The target was a peptidoglycan endopeptidase from Gammaproteobacteria.

Target sequence: MCRKKPAARNARGFFIAGIFLHTLFLFGCSSQQTAPEATSPLASEVVFNAMQQAGKPYRYGGSSPQTGFDCSGLIQYTYRNAAGLAVPRTVSALYAAPYPTVNRQQLQSGDIVIFATGWRNKPDHAGIYVGEQRFVHAPSSGGKVRVDSLQSDYWNPRFLAGKRILRAQ

Starting minibinder sequence: DDEEDEEEEEEAEEELEEAEEEYGGSNLEGRIKYLEARIKLYSHMEKRGKPTKDDAEVLLTFILFVLKQALQ

A model of the two together, with the target as the first chain:
């Protein structure tokens, strides 16, 4: 099915897989299905800004790319610069703030992910969800802003909650 | 060779900074150019034997992010 069918395509060169149909056919039958959740433009700006900080050094108390970031400083910087929003400076304040709480299955790009990495399940680390079970953060142990997986052996059991800063569009 | 490779990496860093200034924000074309510049820098770092595991994870995440935007 792939390359005989020209309908698809904008993104596809023609020689490929002109699959699509690939869409296969009668997608009319599924036209009433719920559209996949799209990343809002503002969530997209937040995520892109956060990922641009990858590689910047960890710095306790830091909140800028010039000085480096701690985990909540990265979040504060990103939300201010990409979305024009002030968010609390500390993980404890982010966790306590009256933002909607979302569970792991409800996470969307731009949501804050909050973890307990020490004892007593105290919220003490946070990052920004970027999709595909991945998040960007500034961990003190890693020394630099980086991307990690919510499915990793270390982060999976430490996840406490998601917080949704951005309103639905 | 080592000096030439270092110069190539520095040039790729400059290209990344330029791509960031010129095409930042939500524009898909600009994000693709930024991604291309990151790929170029990554390959020079790898050629010089630098540890690139974390950079590879960032690059994969950028690729997935840009692809999801393009498919919307």
């Amino acid at each position: 099915m792939c390359r005989k069918k020209p309908a698809a395509r904008n993104a596809r060169g023609f020689f490929i897989a002109g699959i699509f149909l690939h869409t296969l056919f009668l997608f009319g039958c599924s036209s009433q299905q719920t559209a996949p959740e799209a990343t809002s433009p503002l969530a997209s700006e937040v995520v892109f800004n956060a990922m641009q900080q990858a590689g910047k050094p960890y710095r306790y108390g830091g909140s800028s790319p010039q000085t480096g970031f701690d985990c909540s400083g990265l979040i504060q910087y990103t939300y201010r610069n990409a979305a024009g929003l002030a968010v609390p400076r500390t993980v404890s304040a982010l966790y306590a703030a009256p933002y909607p709480t979302v569970n792991r299955q409800q996470l969307q790009s731009g949501d804050i992910v909050i973890f307990a990495t020490g004892w007593r399940n105290k919220p003490d680390h946070a990052g920004i969800y970027v999709g595909e079970q991945r998040f960007v953060h500034a961990p003190s142990s890693g020394g630099k802003v980086r991307v990690d997986s919510l499915q990793s052996d270390y982060w999976n059991p430490r996840f406490l909650a998601g917080k949704r800063i951005l309103r639905a569009q | 060779d080592d000096e030439e490779d270092e110069e190539e990496e520095e040039e790729a860093e400059e290209e990344l900074e330029e791509a960031e200034e010129e095409y930042g924000g939500s524009n898909l074309e600009g994000r693709i150019k930024y991604l291309e510049a990151r790929i170029k820098l990554y390959s020079h770092m790898e050629k010089r034997g630098k540890p690139t595991k974390d950079d590879a994870e960032v690059l994969l995440t950028f690729i997935l992010f840009v692809l999801k935007q393009a498919l919307q």

All structures and binding outcomes here were computed predictions, not laboratory measurements.

The first mutant, R31Q, replaced a binder helix 2 arginine that hydrogen-bonded to target Ser44 and lay against Phe48. Predicted binding was essentially unchanged, and the starting design remained the incumbent. Gln31 kept the Phe48 contact, while binder Gln69 formed a hydrogen bond to Ser44, possibly compensating for those lost.

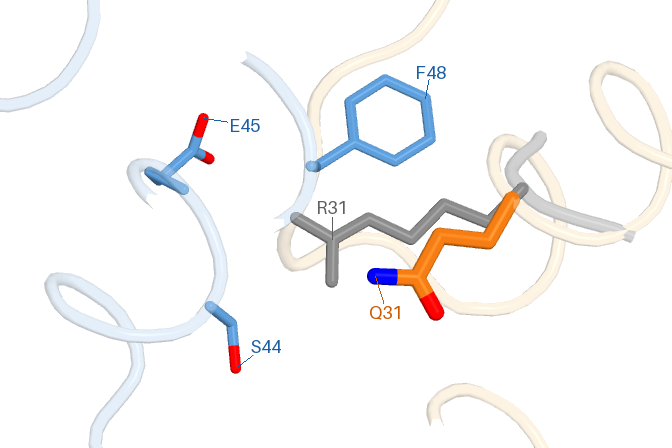
R31Q is shown with the old side chain in gray, the new one in orange, and target Ser44, Glu45 and Phe48 in blue. Throughout, dashed lines are the polar contacts of just the one model drawn; the text follows the consensus of the predictions, so the two can differ.

S26E+K68Q changed a loop serine hydrogen-bonded to target Glu45 and a helix 3 lysine salt-bridged to target Glu132. The pair was predicted to be neutral and was not kept. Glu26 bonded to Glu45 through its backbone but brought like charges together. Gln68 hydrogen-bonded to Glu132, suggesting that an uncharged partner could serve there.

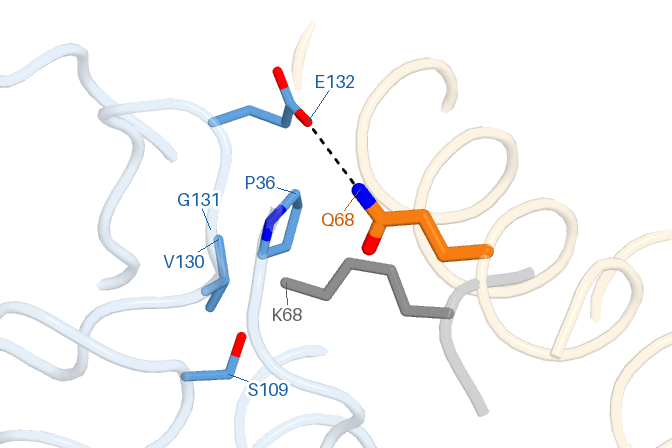
K68Q is shown with target Ser109, Val130, Gly131 and Glu132.

L60Q replaced a helix 3 leucine resting against target Arg134. Modelled binding stayed about level, so the incumbent stood. Gln60 only grazed Arg134, the binder shifted, and its Asp55 paired with target Lys144. The leucine contact therefore appeared dispensable.

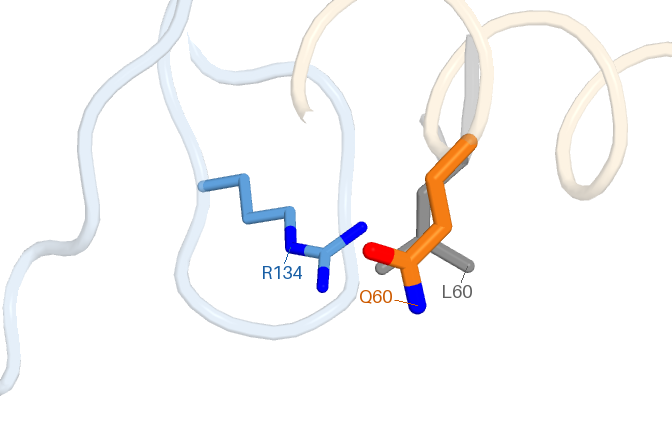
L60Q is shown beside target Arg134.

R31Q+E57I removed both the arginine contacting target Ser44 and Phe48 and a helix 3 glutamate salt-bridged to target Arg134. The result was a large predicted loss, with no reliable binding arrangement. Because R31Q alone had been tolerated, the likely cause was isoleucine's inability to pair with Arg134, although a combined effect remained possible.

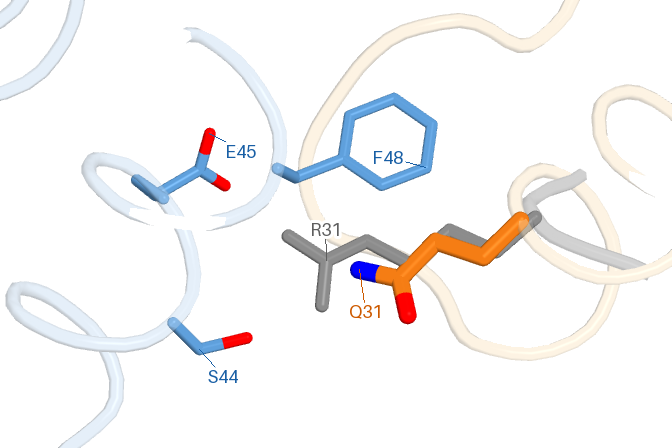
R31Q is overlaid on the incumbent's pose, with target Ser44, Glu45 and Phe48.

In R38W+F65T, the original helix 2 arginine hydrogen-bonded to the backbone of target Ala54, and the helix 3 phenylalanine covered target Ser44, Val47, Phe48 and Met51. This mutant was predicted to bind worse and could not be placed with confidence. Either substitution could have contributed, since tryptophan lacks arginine's flexible reach and threonine offers little nonpolar surface.

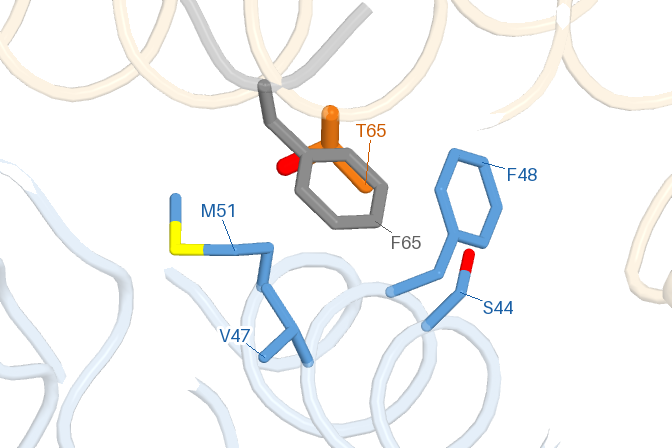
F65T is shown with target Ser44, Val47, Phe48 and Met51.

R38E changed only the arginine bonded to the backbone of target Ala54. It produced a predicted loss and an uncertain pose. Glutamate cannot donate a hydrogen bond to a backbone carbonyl, which plausibly explained the result.

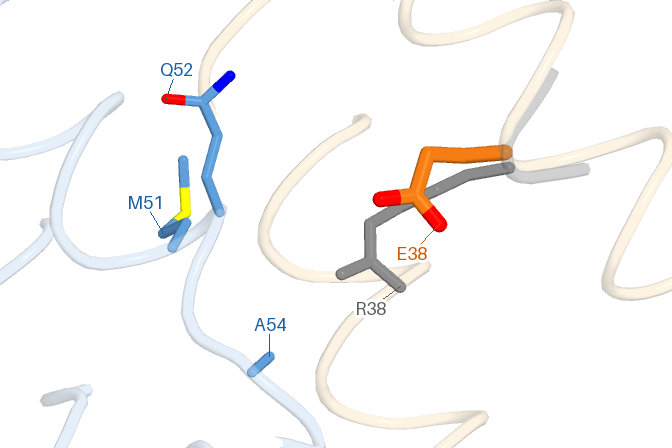
R38E is overlaid on the incumbent's pose, with target Met51, Gln52 and Ala54.

A12E+G25S altered a helix 1 alanine with no consistent target contact and a loop glycine that brushed target Phe48. Predicted binding hardly moved, and neither substitution was retained. Ser25 hydrogen-bonded to target Glu45 and leaned on Phe48, while Glu12 found no regular partner. The contacts did not explain why these additions brought no benefit.

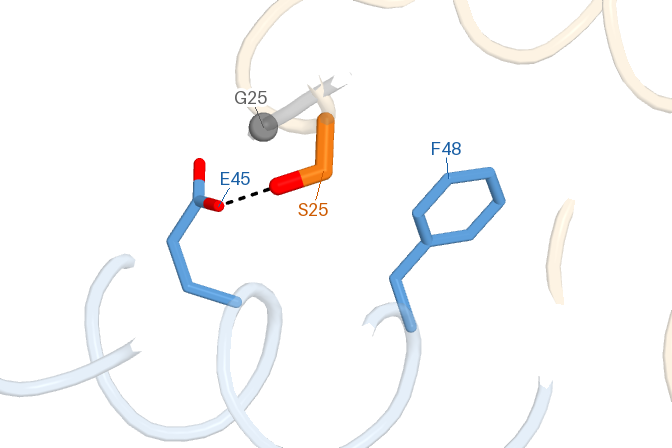
G25S is shown with target Glu45 and Phe48, with the old binder overlaid on the new pose.

V58F+T61Q changed two helix 3 residues: Val58 touched target Ala54 and Val147, and Thr61 touched target Met51, Val130 and Val147. Binding was predicted to weaken, and no dependable pose emerged. Phenylalanine may have crowded the site, or glutamine may have put an amide among nonpolar groups, but the two effects were not separated.

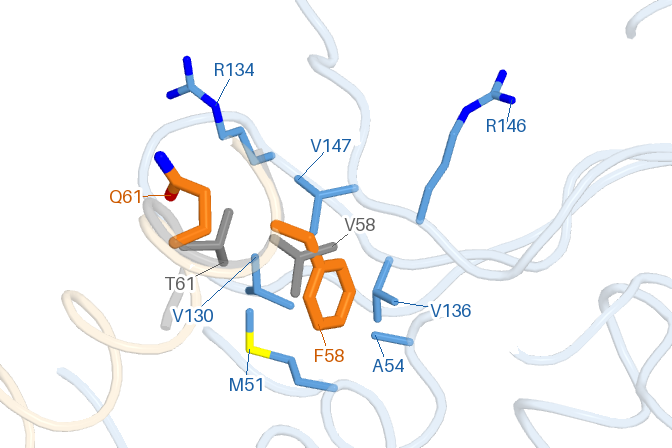
V58F+T61Q is shown with target Met51, Ala54, Val130, Arg134 and Val147.

F65E replaced the binder ring lying across target Ser44, Val47, Phe48 and Met51. A predicted loss followed, with the binder's position unresolved. Burying a carboxylate against this largely hydrophobic patch would cost hydration without supplying a countercharge, which was the probable reason.

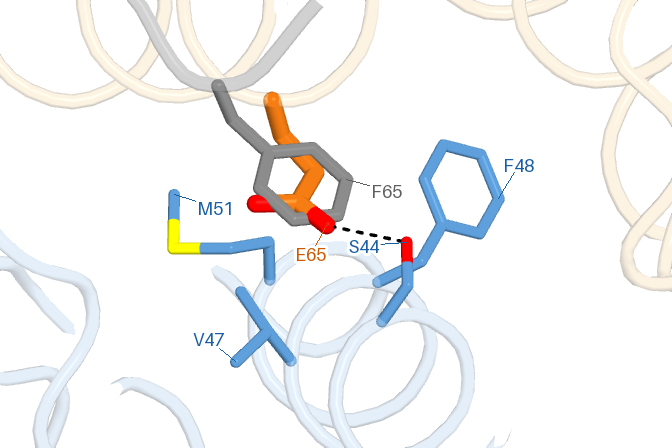
F65E is shown with target Ser44, Val47, Phe48 and Met51.

E20D+F65E combined the same substitution over that patch with shortening of a helix 1 glutamate that lightly touched target Gln52. It too was predicted to bind worse and lacked a trustworthy pose. F65E had sufficed for a loss, so little could be inferred about Asp20.

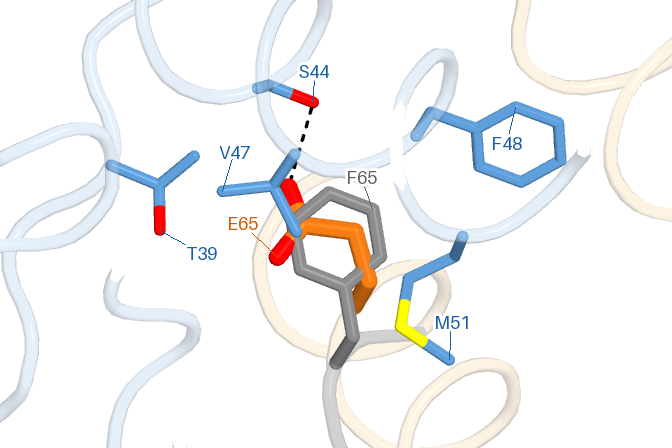
F65E is shown with target Thr39, Ser44, Val47, Phe48 and Met51.

R31K+Q69G changed the arginine contacting target Ser44 and Phe48 and a loop glutamine without a stable partner. The mutant gave a predicted gain and became the incumbent. Lys31 stayed against Phe48 and formed a salt bridge with target Glu45, which lost its hydrogen bond to binder Ser26. Binder Phe65 and Val66 added contacts with target Val130 and Phe48, respectively. The new charge pair was a plausible contributor, but neither substitution was tested alone.

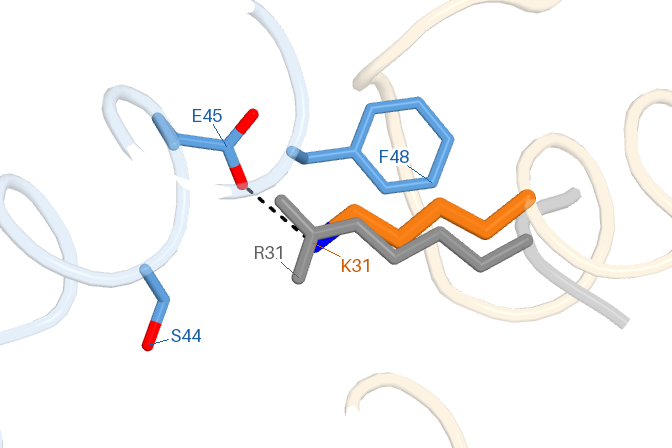
R31K is shown with target Ser44, Glu45 and Phe48.

K68R+Q72S replaced the lysine packed against and salt-bridged to target Glu132, along with the terminal glutamine that skimmed target Thr39. Predicted binding fell sharply, leaving no reliable pose. Keeping a positive charge at position 68 was thus not enough in this pair. Arginine's broader tip may have fitted poorly, although Ser72 could also have mattered.

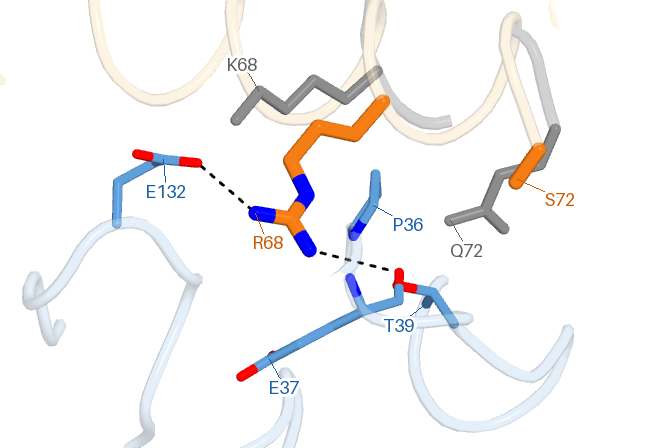
K68R+Q72S is shown with target Pro36, Glu37, Thr39 and Glu132.

K68N altered only the lysine paired with target Glu132. The predicted loss was large, and the complex could not be modelled confidently. Since glutamine had been tolerated in an earlier background, asparagine may have been too short to reach Glu132, besides being uncharged.

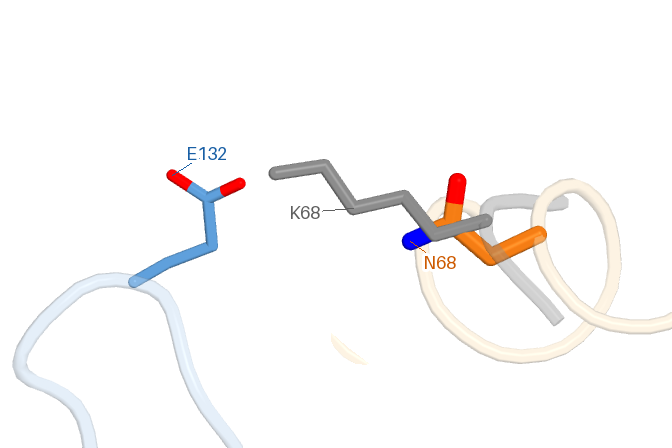
K68N is shown beside target Glu132.

E20G removed the helix 1 side chain that made glancing contact with target Gln52. This mutant was predicted to bind better and was carried forward. Gly20 still only brushed Gln52, but binder Glu17 gained a salt bridge to target Lys56, while binder Asp54 lost one to target Arg146. A small adjustment of helix 1 may have helped, though the local contacts offered no clear explanation.

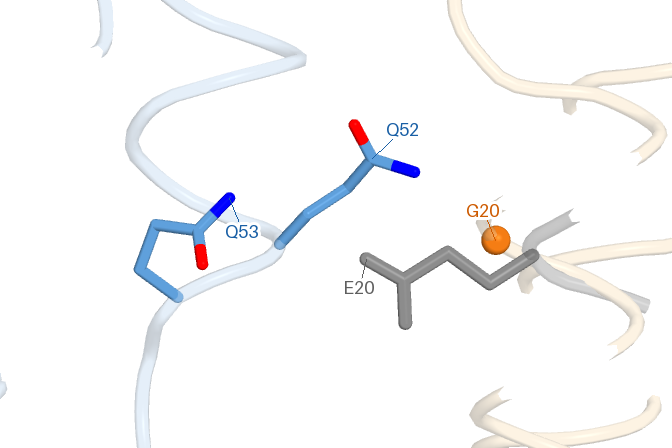
E20G is shown with target Gln52 and Gln53.

F65L+A70I changed the phenylalanine, by then against target Ser44, Val47 and Val130, and a loop alanine with no persistent contact. A predicted gain made this mutant the incumbent. Leu65 settled against target Met51 and Val130, and Ile70 reached target Thr39. Binder Thr61 gained a hydrogen bond to target Arg134 and binder Leu64 met target Glu132, while binder Val58 lost contact with target Arg146 and Val147. Leucine preserved hydrophobic character and isoleucine extended the interface, so either or both may have helped.

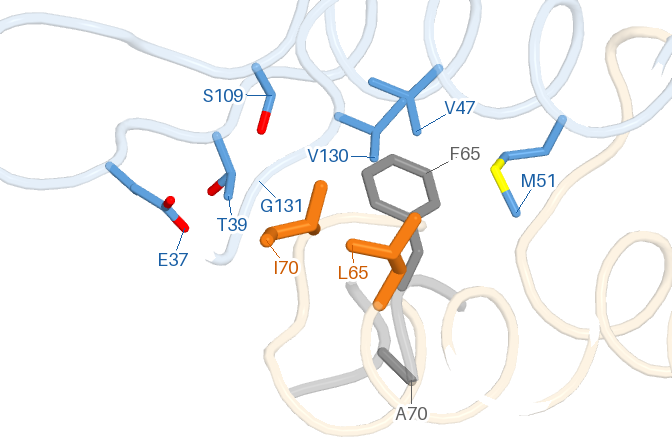
F65L+A70I is shown with target Thr39, Val47, Met51 and Val130.

Y23I+T61F replaced a helix 1 tyrosine at the edge of target Phe48 and the threonine that touched target Met51 and Val147 and hydrogen-bonded to Arg134. The mutant was predicted to bind far worse. Ile23 had no lasting contact. Phe61 additionally reached target Val130 and Glu132, but the binder shifted, and Arg134 lost both that hydrogen bond and its salt bridge to binder Glu57. The bulky ring probably displaced helix 3, although Y23I may have shared responsibility.

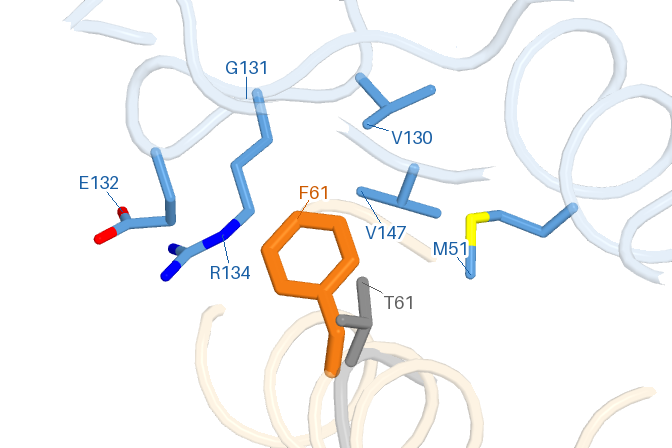
T61F is shown with target Met51, Val130, Glu132, Arg134 and Val147, with the old binder overlaid on the new pose.

L65F+K68V changed the leucine against target Met51 and Val130 and the lysine against target Glu132. It brought a large predicted loss. In a shifted pose, Phe65 covered target Ser44, Val47 and Phe48, Val68 held no contact, and binder Ile70 and Leu71 lost their packing against target Thr39, Val47 and Phe48. Phenylalanine had served in earlier incumbents, so the short, nonpolar Val68 was the likelier cause, though it was not isolated.

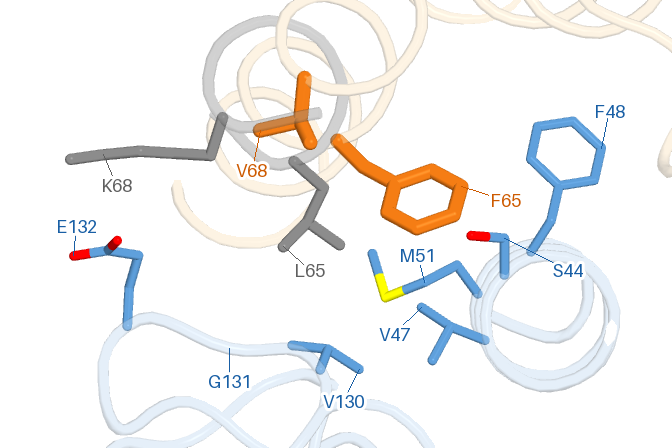
L65F+K68V is shown with target Ser44, Val47, Phe48, Met51, Val130 and Glu132.

The best design carried E20G+R31K+F65L+Q69G+A70I. It had a confidently modelled interface and was predicted to bind far better than the starting design.

Final sequence: DDEEDEEEEEEAEEELEEAGEEYGGSNLEGKIKYLEARIKLYSHMEKRGKPTKDDAEVLLTFILLVLKGILQ

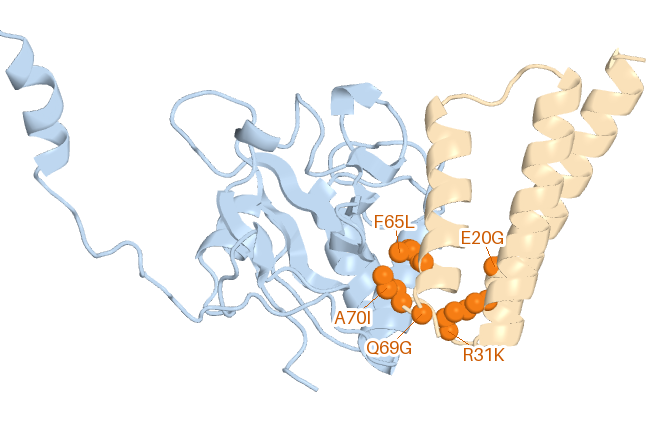
The final complex is shown with the target in pale blue, the binder in pale orange, and side chains that differ from the start as orange spheres.

Overall, the predictions favored nonpolar coverage of target Val47, Phe48, Met51 and Val130, supplied by binder Tyr34, Phe62, Leu65 and Leu71, with Ile70 extending to target Thr39. They also favored compact side chains at binder positions 58 and 61. Around this core, the preferred design paired binder Glu57 with target Arg134, Lys31 with target Glu45, and Glu17 with target Lys56. Long hydrogen-bond donors suited two further sites, with binder Arg38 reaching the backbone of target Ala54 and binder Lys68 reaching target Glu132. Glycine was preferred to glutamate at binder position 20.

The predictions disfavored glutamate at binder positions 38 and 65 and a short side chain at 68. On the less direct evidence of paired substitutions, they also argued against removing the acid at 57, enlarging 58 or 61, or treating arginine as interchangeable with Lys68.